# Shaping a nanobody against a fungal cell wall galactomannoprotein

The target, an antigenic cell wall galactomannoprotein from Sordariales: MKFSTLLAPLALLIPAATADHAGEVAIEQALIAVRDSTLKLGSMFPLWNGQYEGTKKIVNQTTAVLNNIRAGTAVATAAAPLAILETLGVAQQVILLAEAVPLAMQQLMDARPKFAALELVPVILMTVELQKCATRDMSAAITAKVPANLRDVANTLVLPINKALDRAIAAYQP

The starting nanobody: QVQLVESGGGLVQAEGSLRLSCLVSGDVSDIIFMGWYRQAPGKQREFVARIYFGDITYYADSVRGRFTISKDNSKKTLYLQMGSLQPEDTAVYYCRLRSGGDYWGQGTQVTVSS

Structure prediction before any mutation:
């Protein structure tokens, strides 16, 4: 096995280098999962006819979004500190999420009359408040892994997400 | 068949307390909320309190801080603890269960004397 003898030192370096990117990849995949599940949830609101039967699908998808956010917090907490180039990859996914959340929250706000007719406004308000708390935890966990000189930029990138959640919370006051 | 039976109503003096109970009979799955509603003479039925799945509670402004909704799943019973009762709380109180169906009890009279 003459091939393996010369590559043994490189094989040790290759696994270590691959392990160094695992945190970035896991965070990016978590952000993609949150974005995709958020867009799916948002699309359900205009298609829903406002009947109780349709609320199970909405609850299930809302739970999926929350679970994806919480999984992202766990992944980010476990990740090694991000290099600058890894931070740029994560920032791209945050930007895409910051475009998706306002769209989904507008669709939720447009659906308020349907939820009000079913007397569900208080539970929707509580649900969005839970999502805001989970989003804050995930943002903090990711930002803690960002290089210190990029943290102000990272905090700026999440502002559209927080503003959209706050608008939905304000709209769902009883 | 789902049936709701209220009890615990009666006559009480102002500032007094009562506890209403609502016994659920029959098989019910996927309960979205249970709640209490009331109807005073000559008025429309109004919301009092709801308890949603996940034990999220919500109250009408007129009763917040004075009334407490709760449930006991083992006894299949919804409760309304009413404190600091006033004459304007006089009404027939109805239990409601919302799932795939919408179920109402027969009501129990609460009368608060001044």
């Amino acid at each position: 096995m003459k091939f393996s003898t010369l590559l043994a030192p490189l094989a040790l370096l290759i696994p270590a280098a691959t392990a160094d990117h695992a945190g970035e990849v896991a965070i990016e995949q978590a952000l993609i999962a949150v974005r995709d599940s958020t867009l799916k949830l948002g699309s359900m609101f205009p298609l829903w006819n406002g009947q109780y039967e349709g609320t199970k699908k909405i609850v299930n998808q809302t739970t999926a979004v929350l679970n994806n956010i919480r999984a992202g917090t766990a992944v980010a907490t476990a990740a090694a500190p991000l290099a600058i180039l890894e931070t740029l990859g994560v920032a791209q996914q945050v930007i895409l999420l910051a475009e998706a959340v306002p769209l989904a929250m507008q669709q939720l706000m447009d659906a308020r009359p349907k939820f009000a007719a079913l007397e569900l406004v208080p539970v929707i308000l509580m649900t969005v408040e839970l999502q805001k708390c989970a989003t804050r935890d995930m943002s903090a966990a990711i930002t803690a892994k960002v290089p210190a000189n990029l943290r102000d930029v990272a905090n700026t990138l999440v502002l559209p997400i927080n503003k959209a959640l706050d608008r939905a919370i304000a709209a769902y006051q009883p | 068949q789902v049936q709701l039976v209220e009890s615990g109503g009666g006559l009480v003096q102002a500032e007094g307390s009562l506890r209403l109970s609502c016994l659920v009979s029959g098989d019910v799955s996927d309960i979205i909320f249970m709640g209490w509603y009331r109807q005073a003479p000559g008025k429309q039925r109004e919301f009092v309190a709801r308890i949603y799945f996940g034990d999220i509670t919500y109250y009408a402004d007129s009763v917040r801080g004075r009334f407490t909704i709760s449930k006991d799943n083992s006894k299949k019973t919804l409760y309304l603890q009413m404190g600091s009762l006033q004459p304007e709380d006089t009404a027939v109180y109805y239990c409601r269960l919302r799932s795939g169906g919408d179920y109402w009890g027969q009501g129990t009279q609460v009368t608060v004397s001044s």

The site is mostly helical. Target Tyr52, Lys56 and Val59 form one side, while Glu119 and a largely hydrophobic stretch beginning at Leu120 form the other. Numbering is sequential along each chain, with no antibody scheme, and both chains have a Tyr52. Nothing here is measured: structures and effects on binding are all computed predictions.

Each trial alters the working design, the best so far.

## Around target Glu119

Is the phenylalanine 33 to asparagine variant predicted to be the better binder?

Prediction: no, far worse. In CDR1, Phe33 rests against target Glu119, and with asparagine the nanobody has no reliable placement. A small amide probably cannot replace the ring's broad surface.

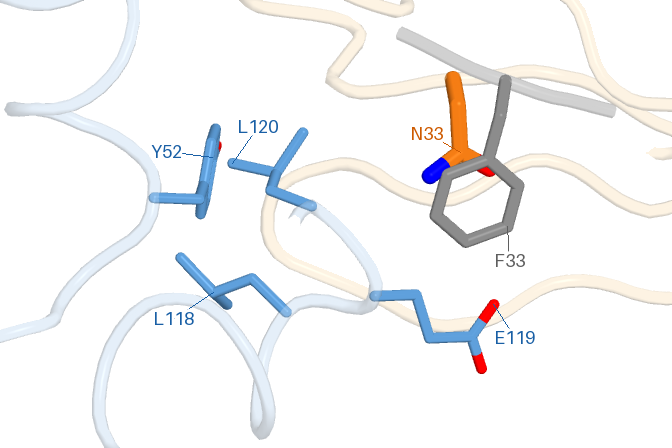
Phenylalanine 33 (old side chain, gray) to asparagine (new, orange), with target Tyr52, Glu119 and Leu120 (blue). In every panel, a dashed line is a polar contact in that particular model; the description keeps to bonds found in a majority of the models.

Which way does predicted affinity move with arginine 50 to asparagine and serine 99 to arginine?

Prediction: upward, and both substitutions are kept. In CDR2, position 50 gives up its salt bridge to target Glu119, while Arg98 in CDR3 gains one. Binder Tyr37 and Tyr52 lose their hydrogen bonds to that glutamate, and neither new residue touches the target consistently, so the contacts do not readily explain the gain.

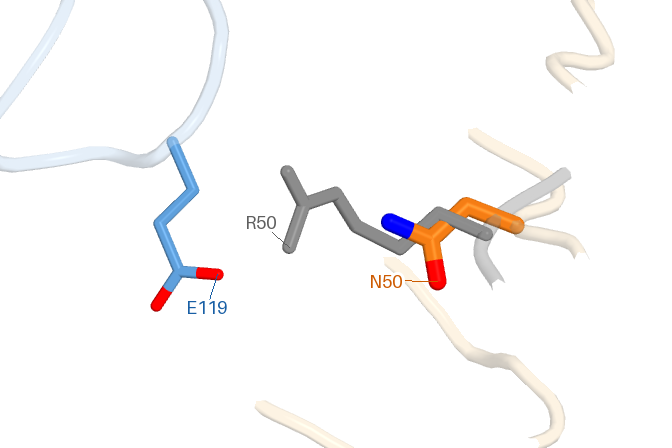
Arginine 50 to asparagine, with target Glu119.

## The CDR1 edge and the CDR2 rings

Does aspartate 30 to leucine give better predicted affinity than the working design has?

Prediction: no, much poorer. CDR1's Asp30, initially paired with target Lys56, now only grazes target Tyr52. Even so, the leucine variant cannot be placed with confidence, a cost that so faint a contact leaves unexplained.

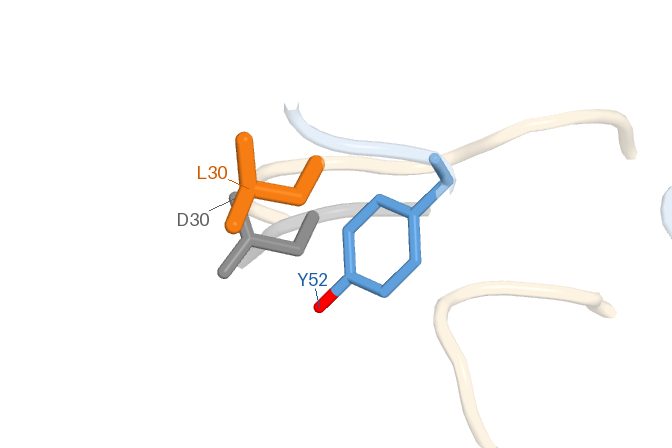
Aspartate 30 to leucine, with target Tyr52.

What is the verdict on phenylalanine 53 to lysine with tyrosine 58 to methionine?

Prediction: strongly detrimental. These CDR2 rings lie against target Val59 and Pro122 respectively, and without them the binding mode is uncertain. Flexible chains, one charged, may cover these nonpolar residues poorly, but we cannot separate their effects.

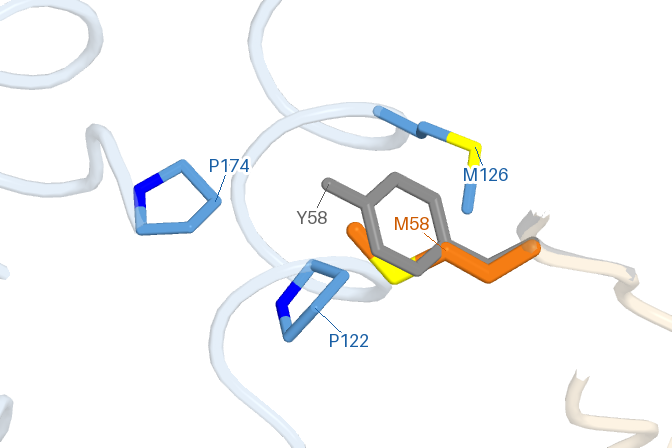
Tyrosine 58 to methionine, overlaid on the earlier pose, with target Pro122, Met126 and Pro174.

Is the aspartate 30 to phenylalanine variant expected to bind better?

Prediction: no, far worse. Aspartate's light touch on target Tyr52 gives way to no dependable complex. As with leucine, a hydrophobic group may be ill suited to a position that probably faces water.

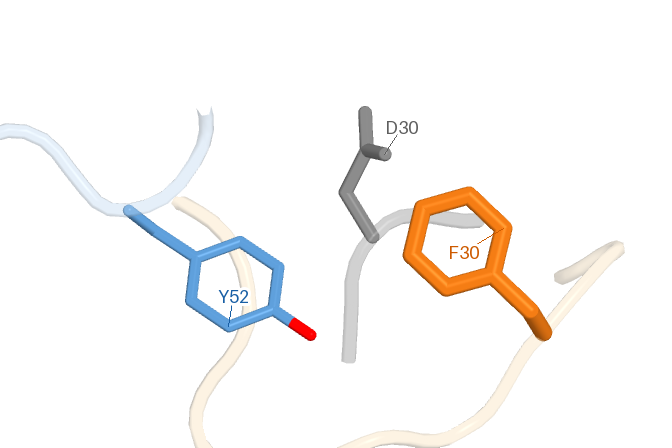
Aspartate 30 to phenylalanine, overlaid on the earlier pose, with target Tyr52.

Where does modelled affinity go with aspartate 30 to methionine and isoleucine 31 to asparagine?

Prediction: sharply downward. Both original residues merely brush target Tyr52, and the variant finds no convincing fit. This agrees with the other losses of Asp30, although Asn31 may contribute.

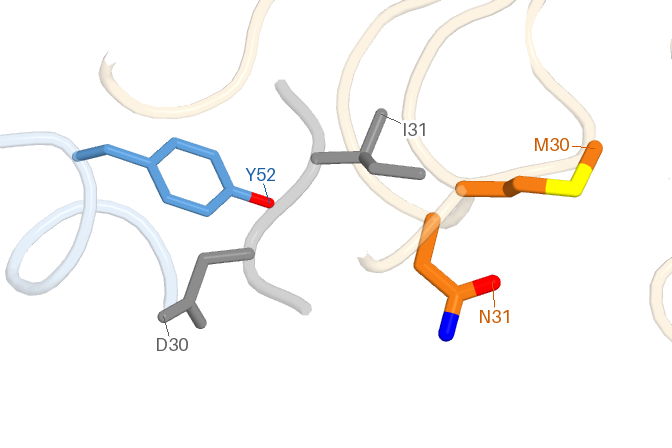
Aspartate 30 to methionine and isoleucine 31 to asparagine, overlaid on the earlier pose, with target Tyr52.

## Around target Leu120

Do isoleucine 32 to glutamine and tyrosine 52 to phenylalanine improve on the working design's predicted affinity?

Prediction: no, it is much poorer. Binder Ile32 meets target Tyr52, while binder Tyr52, in CDR2, covers target Leu120 and Val123. The variant makes one side chain polar and strips a hydroxyl from the other, and either could account for its uncertain placement.

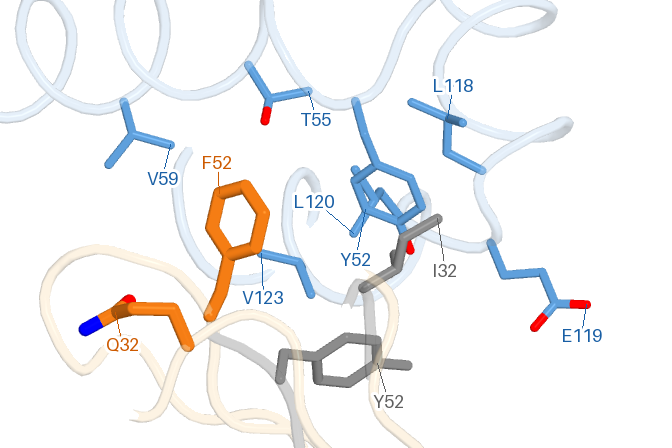
Isoleucine 32 to glutamine and tyrosine 52 to phenylalanine, with target Tyr52, Leu120 and Val123.

How should we judge isoleucine 31 to valine with tyrosine 52 to leucine?

Prediction: strongly detrimental, with no trustworthy complex. Ile31 hardly reaches the target, so suspicion falls on losing the ring over target Leu120 and Val123, though this pair cannot establish that.

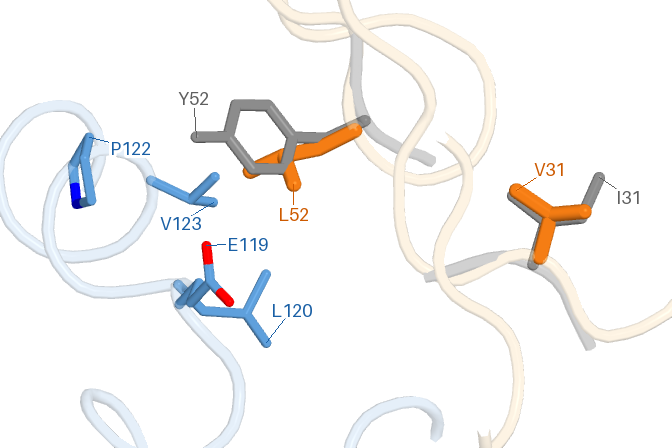
Isoleucine 31 to valine and tyrosine 52 to leucine, overlaid on the earlier pose, with target Leu120, Pro122 and Val123.

Is a better binder predicted from isoleucine 31 to tyrosine and phenylalanine 33 to leucine?

Prediction: no, a far worse one, without a settled orientation. Leucine is hydrophobic but lacks the flat face that Phe33 offers target Glu119. Shape may therefore matter at 33, or the bulkier Tyr31 may disturb the loop.

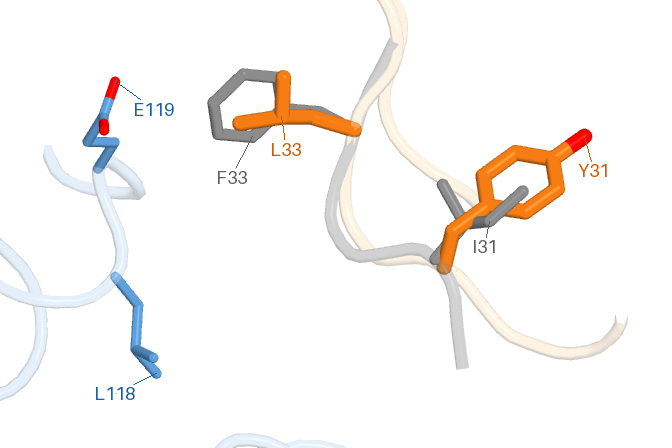
Isoleucine 31 to tyrosine and phenylalanine 33 to leucine, overlaid on the earlier pose, with target Leu118 and Glu119.

## Across the helical face

Which way does computed affinity move with phenylalanine 53 to tryptophan and isoleucine 56 to tyrosine?

Prediction: sharply upward, and both enter the working design. Where Phe53 meets target Val59, Trp53 also reaches Leu120, Val123 and Ile124. Where Ile56 meets target Met126, Tyr56 adds Val123 and Leu130. Binder Phe33 and Tyr52 gain contacts with target Leu120 and Met126 respectively. Together, the larger CDR2 side chains probably bury enough hydrophobic surface to outweigh losing the salt bridge from Arg98 to target Glu119.

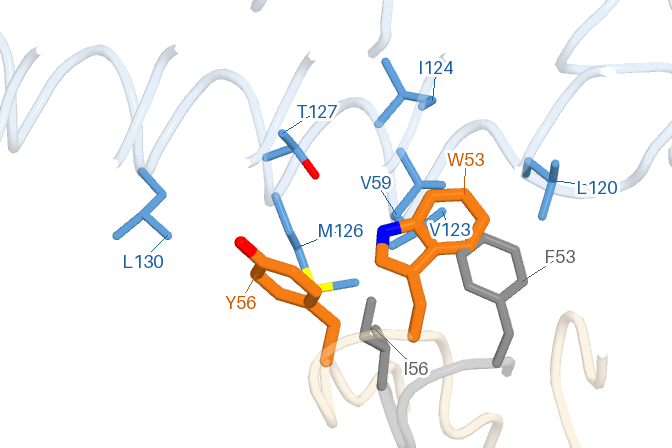
Phenylalanine 53 to tryptophan and isoleucine 56 to tyrosine, with target Val59, Leu120, Val123, Met126 and Leu130.

Does isoleucine 32 to leucine give better predicted affinity than this working design has?

Prediction: yes, better, and it is carried forward. Leucine keeps the contacts with target Tyr52 and Leu120 and adds Thr55. Binder Asp30 gains a backbone hydrogen bond to target Tyr52 and leans on target Lys56, while Arg98 recovers its salt bridge. Moving the branch one carbon outward may let CDR1 sit more snugly.

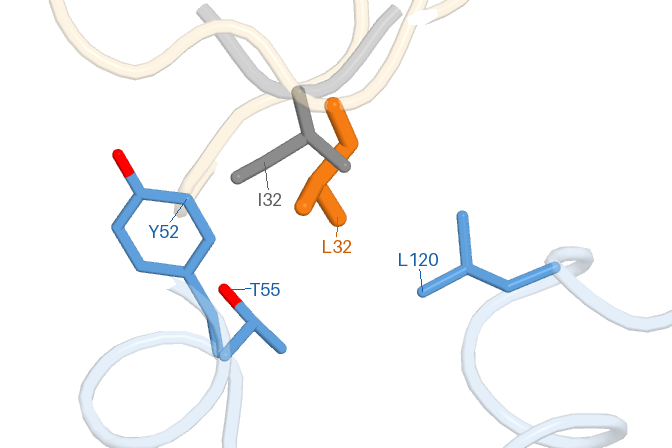
Isoleucine 32 to leucine, with target Tyr52, Thr55 and Leu120.

What is the verdict on leucine 32 to glutamine with tryptophan 53 to phenylalanine?

Prediction: strongly detrimental. Leu32 and Trp53 both touch target Leu120, and their replacements yield no reliable arrangement. Adding polarity while shrinking a ring plausibly weakens this shared hydrophobic cluster.

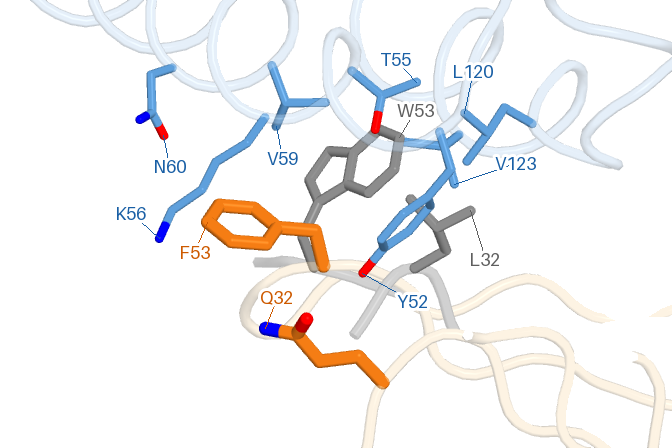
Leucine 32 to glutamine and tryptophan 53 to phenylalanine, with target Tyr52, Val59, Leu120 and Val123.

Is the variant with leucine 32 to tryptophan and threonine 57 to tyrosine predicted to bind better?

Prediction: no, far worse, and its position on the target is unresolved. Tryptophan may overfill leucine's space among target Tyr52, Thr55 and Leu120. Binder Thr57 only skims target Met126, but a ring there could also upset CDR2.

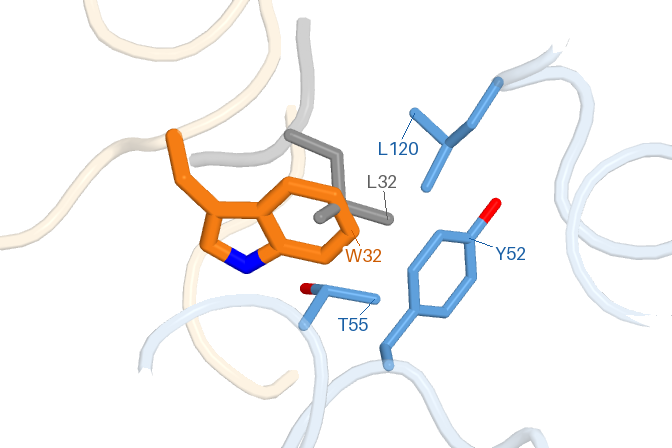
Leucine 32 to tryptophan, with target Tyr52, Thr55 and Leu120.

Where does predicted affinity go with tyrosine 52 to tryptophan and arginine 99 to threonine?

Prediction: steeply downward. Trp52 keeps target Val123 but trades Leu120 and Met126 for Pro122. Arg99 by now rests on target Tyr52, which threonine scarcely reaches. Binder Leu32 and Phe33 also lose target Leu120, suggesting that one or both substitutions shift the wider interface.

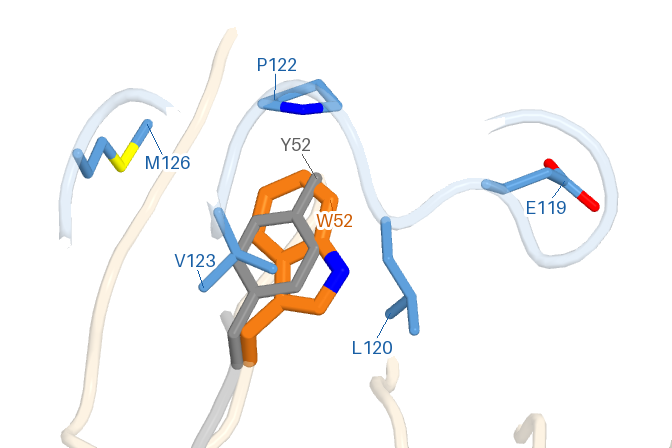
Tyrosine 52 to tryptophan, with target Leu120, Pro122, Val123 and Met126.

Does leucine 32 to glutamine alone improve on the working design's modelled affinity?

Prediction: no, it is much poorer. Glutamine still touches target Tyr52 but loses Thr55 and Leu120. Binder Asp30 loses its backbone hydrogen bond and its packing against target Lys56, and Arg99 leaves target Tyr52. This substitution suffices for a large loss, probably because an amide suits this largely nonpolar niche badly.

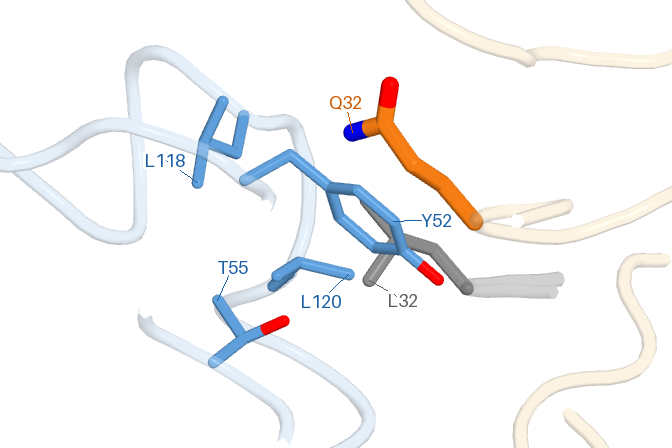
Leucine 32 to glutamine, with target Tyr52, Thr55 and Leu120.

How should we judge tyrosine 52 to phenylalanine with tryptophan 53 to phenylalanine?

Prediction: strongly detrimental. The original pair spans target Val59, Leu120, Val123 and Met126, whereas two phenylalanines give no clear binding mode. Being aromatic is apparently not enough: the hydroxyl, the larger indole or both may matter.

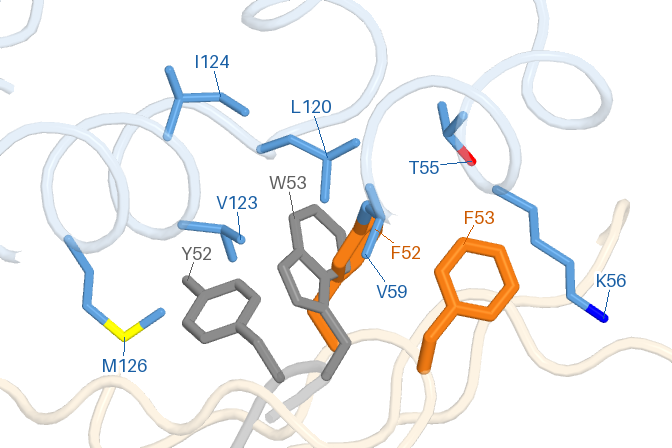
Tyrosine 52 and tryptophan 53 each to phenylalanine, with target Val59, Leu120, Val123 and Met126.

## The whole interface

The best design carries Leu32, Asn50, Trp53, Tyr56 and Arg99. It has a confidently modelled interface and is predicted to bind far better than the starting nanobody.

Its sequence: QVQLVESGGGLVQAEGSLRLSCLVSGDVSDILFMGWYRQAPGKQREFVANIYWGDYTYYADSVRGRFTISKDNSKKTLYLQMGSLQPEDTAVYYCRLRRGGDYWGQGTQVTVSS

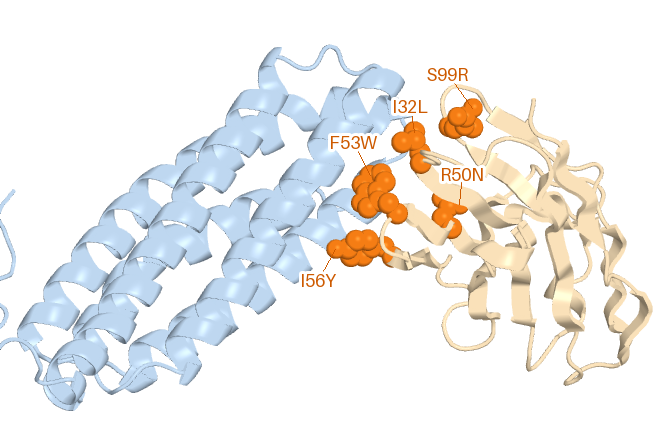
The final complex, with the target pale blue, the binder pale orange and the substituted side chains as orange spheres.

What does this target want from a binder? The predictions favor broad aromatic cover from CDR2, with binder Tyr52, Trp53, Tyr56 and Tyr58 spread over target Val59 and the stretch from Leu120 to Leu130. In CDR1 they favor a medium-sized aliphatic residue at 32, preferably leucine, alongside Phe33 and an Asp30 that pairs with target Lys56. Binder Arg96 and Arg98 complement the charge of target Glu119, although no trial tests them directly.

They disfavor hydrophobic residues at binder position 30, glutamine at 32 and asparagine at 33. On the less certain evidence of paired substitutions, they also argue against tryptophan at 32, shrinking Trp53 or replacing binder Tyr52.